Biochemist: The target is an EthD domain-containing protein from Candidatus Schekmanbacteria, possibly just one domain of it, and the binder is a nanobody.

Target sequence: MLNIIVCYRLKPEVTNEEYEKYFKQEKYPLVMSFPSVNTFKLNRVMETLEGKGTADYVGVLEIESLASYQRDRETIEFQEFLSKWITFVEPSSINVSYVEEVRI

Starting nanobody: QVQLQESGGGLVQAGGSLRLSCAASGNIDSAIMEGWYRQAPGKEREFVASIIVGYLIFYADSVKGRFTISRDNAKNTVYLQMNSLKPEDTAVYYCAVVLRLGPSLGDFKTYWGQGTQVTVSS

Predicted complex (target, then binder):
């Protein structure tokens, strides 16, 4: 299973409620419209159990392939989405990983 | 209000270089994206390069390594340096800017320039 893992903190002026409204109304429908995206789950960090918290949210995007995902990123729609999303999050907190499930 | 005007297009031989400029006639300090797009006859407008302000610069795979986007804040101008030009780069090039108009999460507007023709001859 191939996934994109996105971790980030919100900007101080953006509340969880405002961000999750944006996610439900705009981000989720748009991201799911891209051909490379199979599933998209957003996880809110409720509590950091050990260590210092480095993220407010963890997004998990299941994709067909890295190549198809990169093609989606080259669309006008994706670039506009990305520019808007960056206004809600701390850019220095963003970590994006392309990961493969290690199966038993 | 913002108006964008591209310049620097023209006819150039393959392997040559051009620098496109996009001058803004208004304040674009609130820009969240500054980008270049192009449209060849009979094709859809396609992404070329973008600056996502405060984050990263992106390029389409077809131009990566040959084109460089940049901004001169003092001149309120966005540039596209195009090197190693190919006939396939022939198109009308448009600049675009996305501005944040207010504090609301949906308060954004995209402004487009009128376009400048780039023709790359073999």
């Amino acid at each position: 299973m191939l996934n994109i893992i996105v971790c980030y903190r919100l900007k101080p002026e953006v509340t969880n409620e405002e961000y999750e409204k944006y996610f439900k109304q705009e981000k989720y429908p748009l991201v799911m419209s891209f051909p490379s995206v199979n599933t998209f789950k957003l996880n809110r960090v409720m509590e950091t159990l050990e260590g210092k918290g480095t993220a407010d949210y963890v997004g998990v995007l299941e994709i067909e392939s890295l190549a198809s995902y990169q093609r989606d990123r080259e669309t006008i729609e994706f670039q506009e989405f990305l520019s808007k999303w960056i206004t809600f999050v701390e850019p220095s907190s963003i970590n994006v990983s392309y990961v493969e499930e290690v199966r038993i | 209000q913002v108006q964008l005007q591209e310049s620097g297009g023209g006819l150039v031989q393959a392997g040559g270089s051009l620098r496109l400029s996009c001058a803004a006639s208004g304040n674009i300090d609130s820009a969240i994206m500054e980008g270049w797009y192009r449209q060849a006859p009979g094709k859809e407008r396609e992404f070329v390069a973008s600056i996502i302000v405060g984050y990263l610069i992106f390029y389409a795979d077809s131009v990566k390594g040959r084109f460089t986007i940049s901004r001169d804040n003092a001149k309120n101008t966005v540039y596209l340096q195009m090197n190693s030009l190919k006939p396939e780069d022939t198109a009308v090039y448009y600049c675009a800017v996305v501005l944040r108009l207010g504090p609301s999460l949906g308060d954004f507007k995209t402004y487009w320039g009128q376009g400048t023709q780039v023709t790359v001859s073999s």

Where does the nanobody sit?

Structural biologist: Mainly along a helical stretch of the target, from E74 to F88, reaching to I94 in a loop. All three CDRs and some framework residues take part. Numbering runs sequentially along each chain, without an antibody scheme. The structures and outcomes here are computed, not measured, and real binding may differ.

Biochemist: The first candidate is L56I, in the binder's CDR2. What does that leucine touch?

Structural biologist: Nothing on the target consistently, yet the mutation brings a large predicted loss. The model cannot place the variant reliably. Isoleucine branches nearer the backbone and may disturb the loop, but contacts offer no explanation.

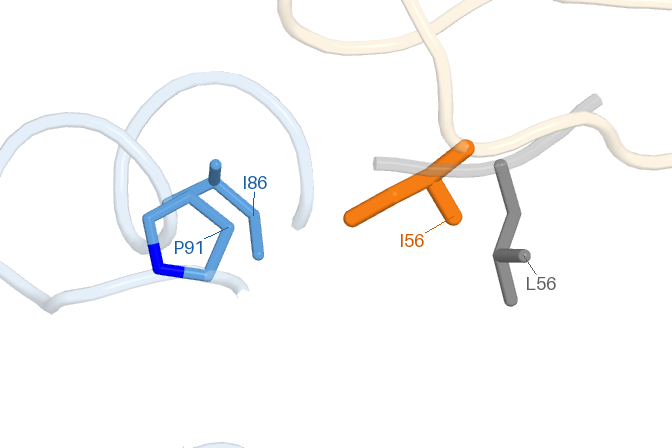
L56I near target I86 and P91, with the old side chain gray, the new one orange and target residues blue. Here and below, any dashes link polar atoms that lie close in one sampled model; the discussion ignores those that don't recur across predictions.

Biochemist: What about R100L, in CDR3?

Structural biologist: The arginine only grazes target T87. Leucine is expected to hurt, and leaves the binder's position uncertain. So faint a contact does not account for that.

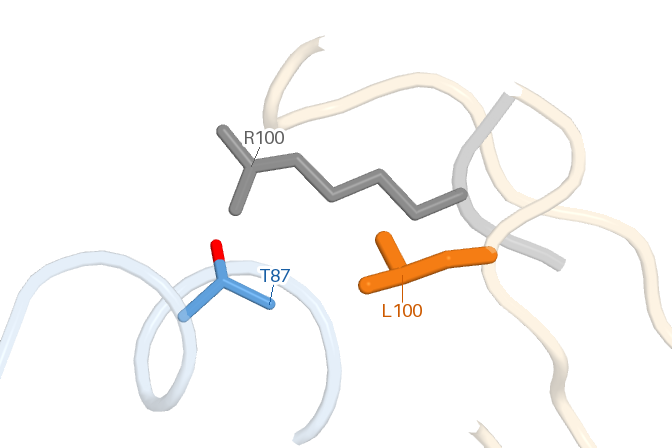
R100L beside target T87.

Biochemist: And Y55D, in CDR2?

Structural biologist: The tyrosine lies against target I86 and I94. Computed binding goes down. Aspartate makes no lasting contact, although binder L56 now reaches target I86 and binder F58 reaches target R73. A short, charged side chain is probably poor cover for this hydrophobic patch.

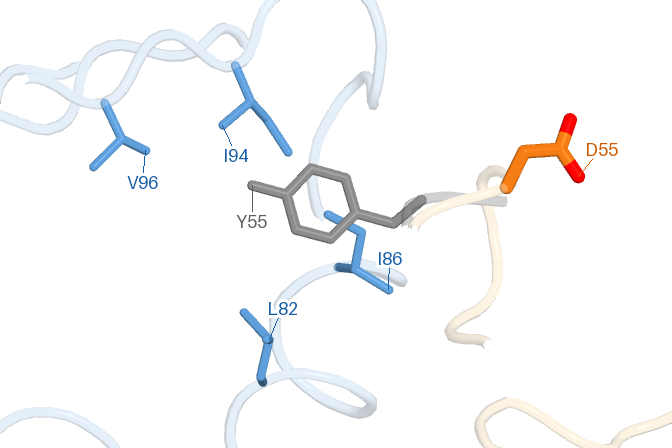
Y55D with target L82, I86, I94 and V96.

Biochemist: How does V53D fare in the same loop?

Structural biologist: The valine brushes target I86. This candidate is predicted to bind much more weakly, and no reliable arrangement emerges. Placing a charge beside a hydrophobic residue may be costly.

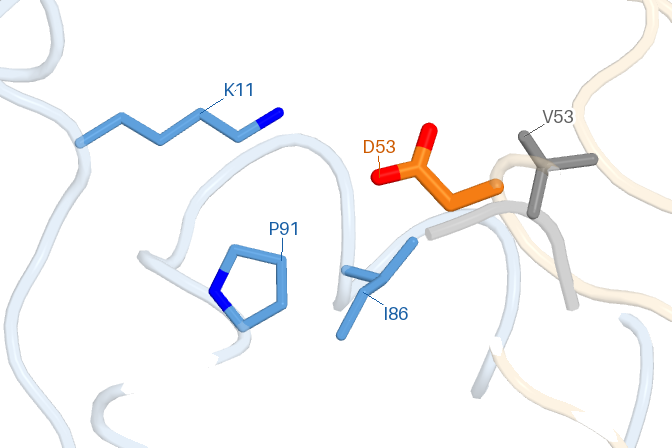
V53D with target K11, I86 and P91.

Biochemist: Y55V puts a small hydrophobic residue where the ring meets target I86 and I94. What happens?

Structural biologist: A large predicted loss, with no trustworthy placement. Hydrophobicity alone seems insufficient here; valine probably lacks the ring's reach and breadth.

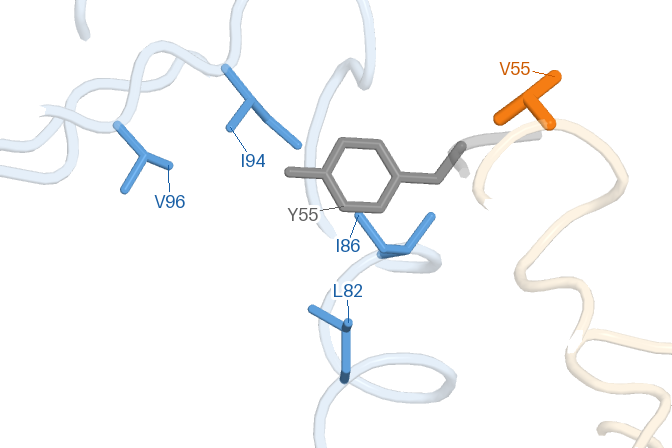
Y55V, overlaid on the earlier design's pose, with target L82, I86, I94 and V96.

Biochemist: Next come I52V, V53D and F58G together, all in CDR2.

Structural biologist: Binder I52 rests against target L82, S83 and I86, V53 skims target I86, and F58 meets target L82. Computed binding falls sharply, and the complex is unresolved. Both I52V and F58G remove hydrophobic bulk, but V53D alone already gives a large predicted loss, so their effects cannot be read.

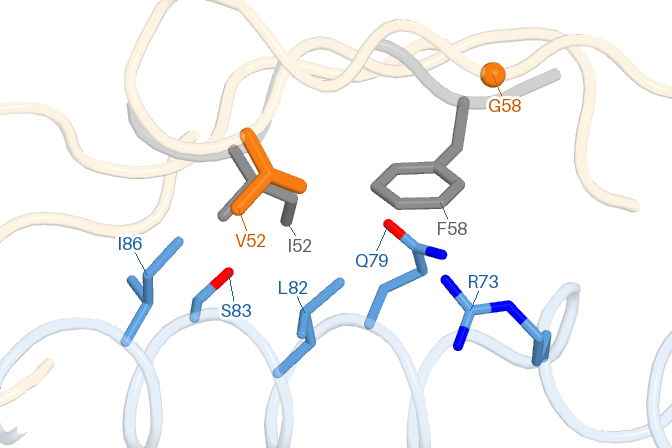
I52V and F58G with target R73, Q79, L82, S83 and I86.

Biochemist: What does F58M do, replacing the ring against target L82?

Structural biologist: It gives a large predicted gain and becomes the best design so far. Methionine lies against target R73. In the binder's framework, Y37 gains hydrogen bonds to the backbone of target E74 and I76, while T110 in CDR3 meets target I76. Some contacts with target Q79, S83 and T87 are lost. The flexible side chain may let the nanobody settle better against this end of the site.

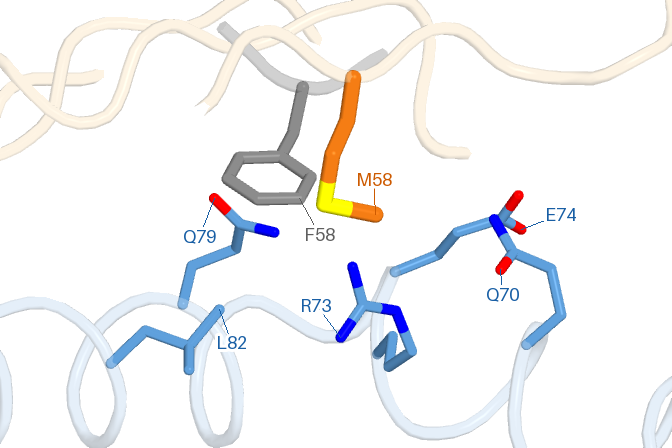
F58M with target Q70, R73, E74, Q79 and L82.

Biochemist: With M58 in place, what about I32V in CDR1, plus L105F and F108H in CDR3?

Structural biologist: Binder I32 touches target S83, L105 touches target E26, and F108 lies against target K84 and T87. Computed binding is about unchanged, so these are not kept. Valine retains S83, phenylalanine meets target V14, T87 and F88, and histidine holds only K84. Binder I52 also loses target L82, so gains and losses may cancel.

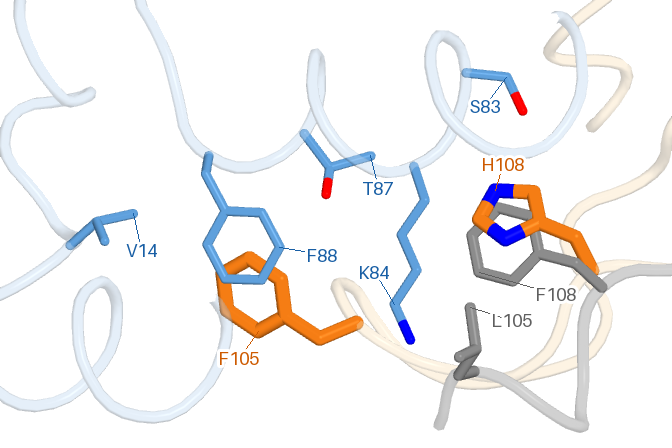
L105F and F108H, with the old binder overlaid on the new pose, near target V14, S83, K84, T87 and F88.

Biochemist: And Y55D on this M58 background?

Structural biologist: Here the tyrosine covers target W85 as well as I86 and I94. The mutation is expected to hurt greatly, and the model finds no dependable binding position. Again, losing the ring's hydrophobic cover is the likely cause.

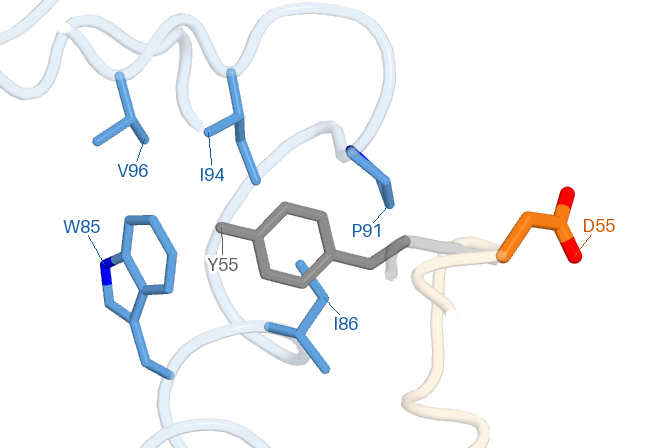
Y55D, overlaid on the earlier design's pose, with target W85, I86, P91, I94 and V96.

Biochemist: The next candidate combines V53I in CDR2 with R100L and G106R in CDR3.

Structural biologist: Binder V53 and G106 have no persistent contacts, and R100 just reaches target T87. The combination is predicted to strengthen binding, and all three mutations enter the best design so far. R106 forms a salt bridge with target E18, hydrogen-bonds to T87 and its backbone, and lies against T87 and F88. Binder L100 meets target T87, I53 grazes target I86, and F108 trades target T87 for E80. Arginine's long, positive side chain looks well suited, but no candidate isolates it. R100L alone was a predicted loss, so context appears to matter.

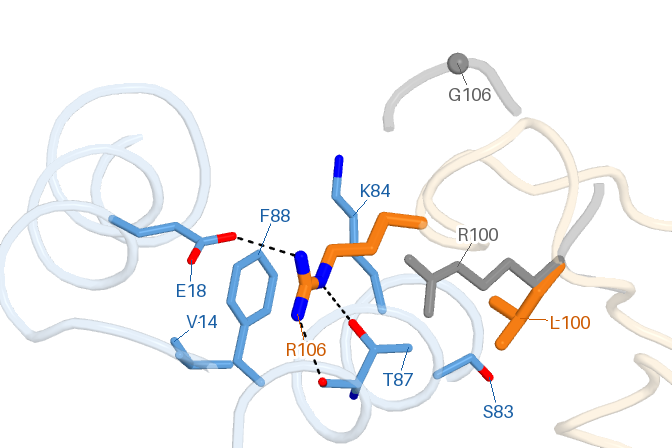
G106R and R100L, with the old binder overlaid on the new pose, near target V14, E18, S83, K84, T87 and F88.

Biochemist: How does L56I behave in this setting?

Structural biologist: The leucine now lightly touches target R73. The candidate is predicted to bind more weakly. Isoleucine keeps that touch, but binder Y55 loses target W85 and binder R106 no longer lies against target T87. The effect seems indirect, perhaps through loop shape.

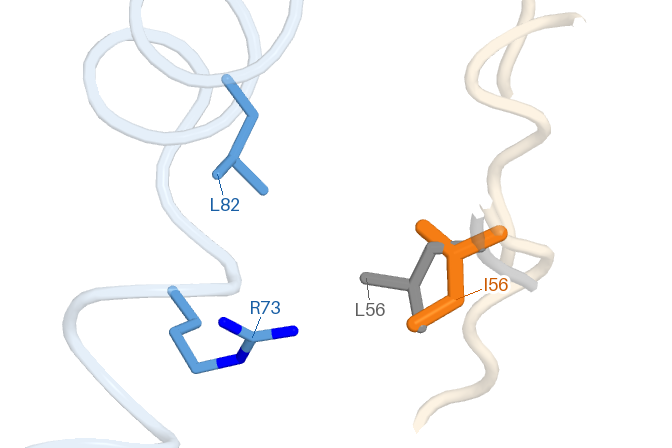
L56I with target R73 and L82.

Biochemist: What about M33T, Y55R and L105V, one in each CDR?

Structural biologist: Binder M33 contacts target Q79, Y55 covers target W85, I86 and I94, and L105 brushes target T87. Computed binding drops steeply, and the nanobody shifts. Threonine hydrogen-bonds to target S83, arginine meets target S92, and valine meets target F88. However, binder Y37 loses its backbone hydrogen bonds and R106 its salt bridge. Those may outweigh the new contacts, though no single mutation can be blamed.

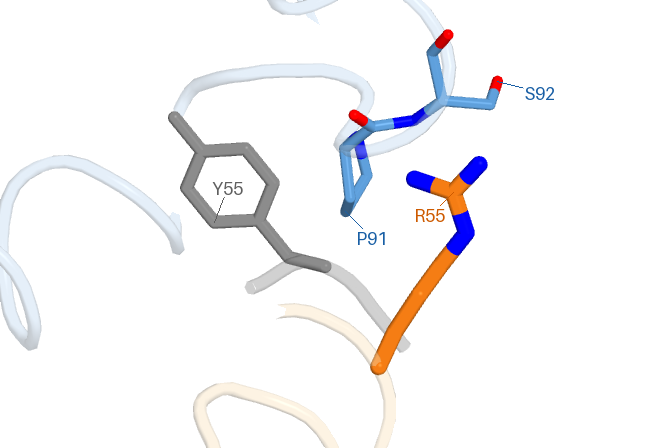
Y55R, with the old binder overlaid on the new pose, near target P91 and S92.

Biochemist: And Y55K, L100K and F108L together?

Structural biologist: The tyrosine sits on the same patch, binder L100 on target T87, and binder F108 on target E80. The result is a large predicted loss. Neither lysine finds a stable partner, leucine meets target S83 and K84, and binder R106 loses its hydrogen bonds to target T87. Replacing hydrophobic contacts with charges is a plausible cause, but the effects are entangled.

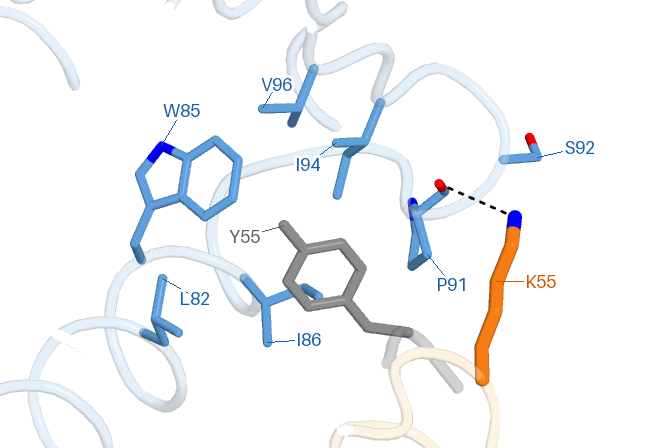
Y55K with target L82, W85, I86, P91, S92, I94 and V96.

Biochemist: What does S50V do, in CDR2?

Structural biologist: The serine hydrogen-bonds to target Q79. Computed binding hardly moves, and serine stays. Valine rests against Q79 instead, while binder Y37 hydrogen-bonds to Q79 and gives up the backbone of target E74 and I76. This looks like an even exchange.

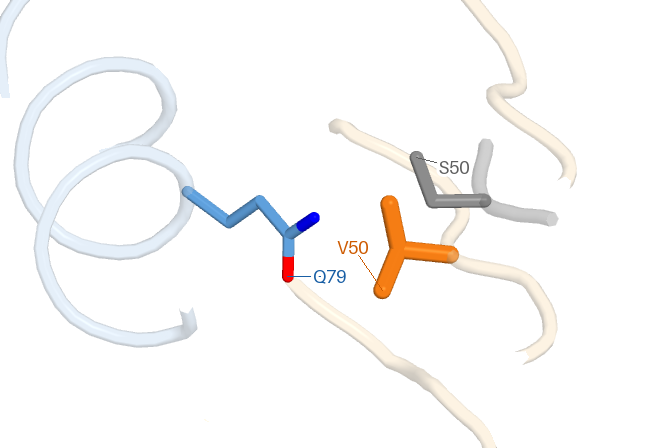
S50V beside target Q79.

Biochemist: And L56W, where the leucine skims target R73?

Structural biologist: It is predicted to weaken binding. Tryptophan reaches target L82 and I94, but binder I52 loses target L82 and binder Y55 loses target W85. The ring may crowd its neighbors. As with isoleucine, a different shape here seems to unsettle the loop.

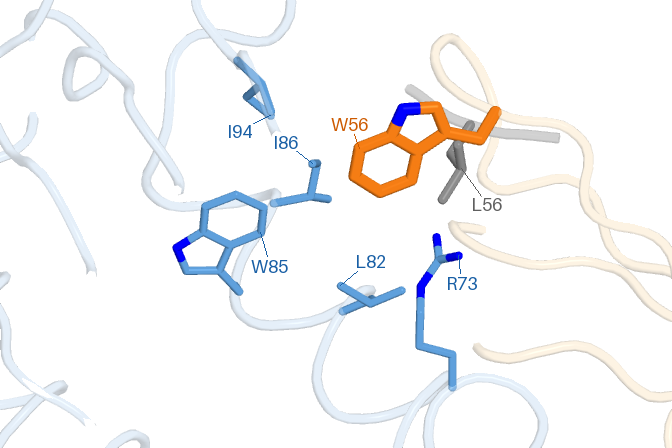
L56W with target R73, L82, W85, I86 and I94.

Biochemist: Now I32L, Y55D and D107K, spread across the CDRs.

Structural biologist: Binder I32 touches target S83, Y55 covers its hydrophobic patch, and D107 has no regular partner. Together the mutations are expected to hurt badly. Leucine adds target T87, but neither charged replacement engages, and binder L100 loses target T87. Y55D is the likeliest cause, given its predicted losses alone.

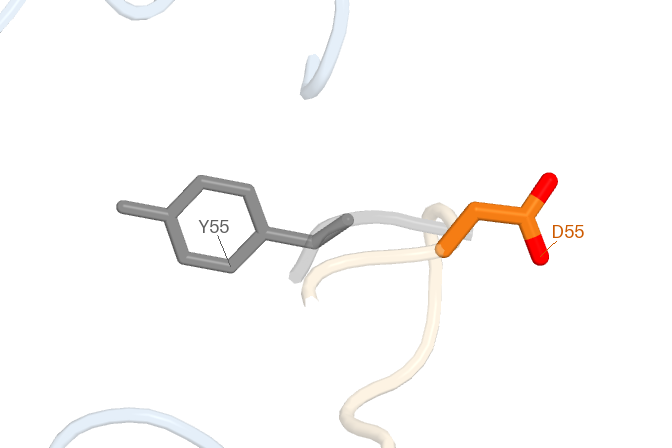
Y55D, with the old binder overlaid on the new pose and no target residue close enough to draw.

Biochemist: What about F108I, in CDR3?

Structural biologist: The phenylalanine lies against target E80. This candidate is predicted to bind more tightly and becomes the best design so far. Isoleucine contacts both E80 and K84 of the target, and binder I52 gains target S83, although some contacts with target W85 and T87 go. A compact, branched residue may fit better against the carbon portions of those charged side chains.

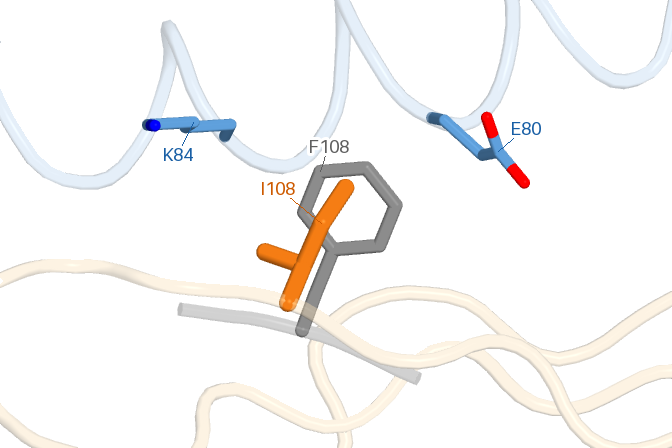
F108I with target E80 and K84.

Biochemist: And G54N, in CDR2?

Structural biologist: The glycine is at the edge of contact with target P91. There is essentially no predicted change, so it stays. Asparagine touches P91 just as faintly and apparently adds nothing.

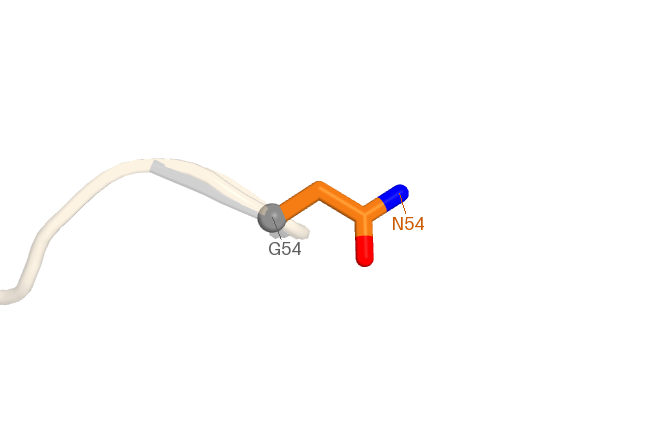
G54N, with no target residue close enough to draw.

Biochemist: Which design comes out best overall?

Structural biologist: The one carrying V53I, F58M, R100L, G106R and F108I. It shows a large predicted gain over the start, with a confidently modelled interface.

Final nanobody: QVQLQESGGGLVQAGGSLRLSCAASGNIDSAIMEGWYRQAPGKEREFVASIIIGYLIMYADSVKGRFTISRDNAKNTVYLQMNSLKPEDTAVYYCAVVLLLGPSLRDIKTYWGQGTQVTVSS

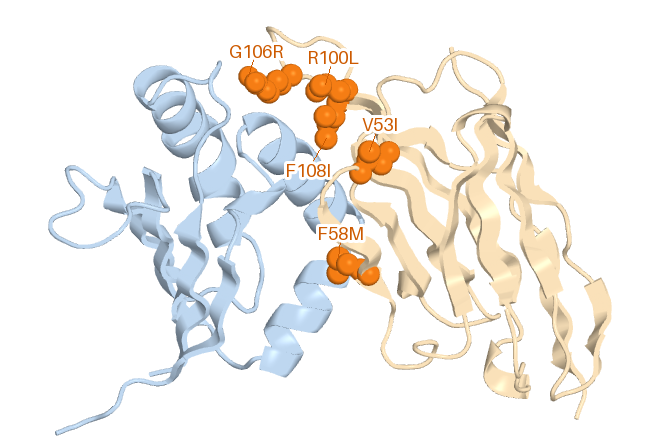
The final complex, with the target pale blue, the binder pale orange and side chains that differ from the start as orange spheres.

Biochemist: So what does this target want from a binder?

Structural biologist: The predictions favor hydrophobic cover along the helical stretch, with polar anchors at both ends. At one end, binder M58 meets target R73, while framework Y37 hydrogen-bonds to the backbone of target E74 and I76, with binder F47 and W112 alongside. In the middle, binder I52 covers target L82 and S83, and binder T110 hydrogen-bonds to target E80. Compact I108 is preferred over phenylalanine against target E80 and K84. Binder position 50 accepts serine or valine opposite target Q79.

At the other end, they favor tyrosine at binder position 55, over target I86 and I94. They also favor the combination containing R106, which pairs with target E18 and hydrogen-bonds to target T87 and the backbone of K84, though its separate contribution is unknown.

They argue against small or charged residues at binder position 55, aspartate at 53, and isoleucine or tryptophan in place of L56. Even a residue with little direct contact can matter, and a new contact may be worth little if it displaces those of its neighbors.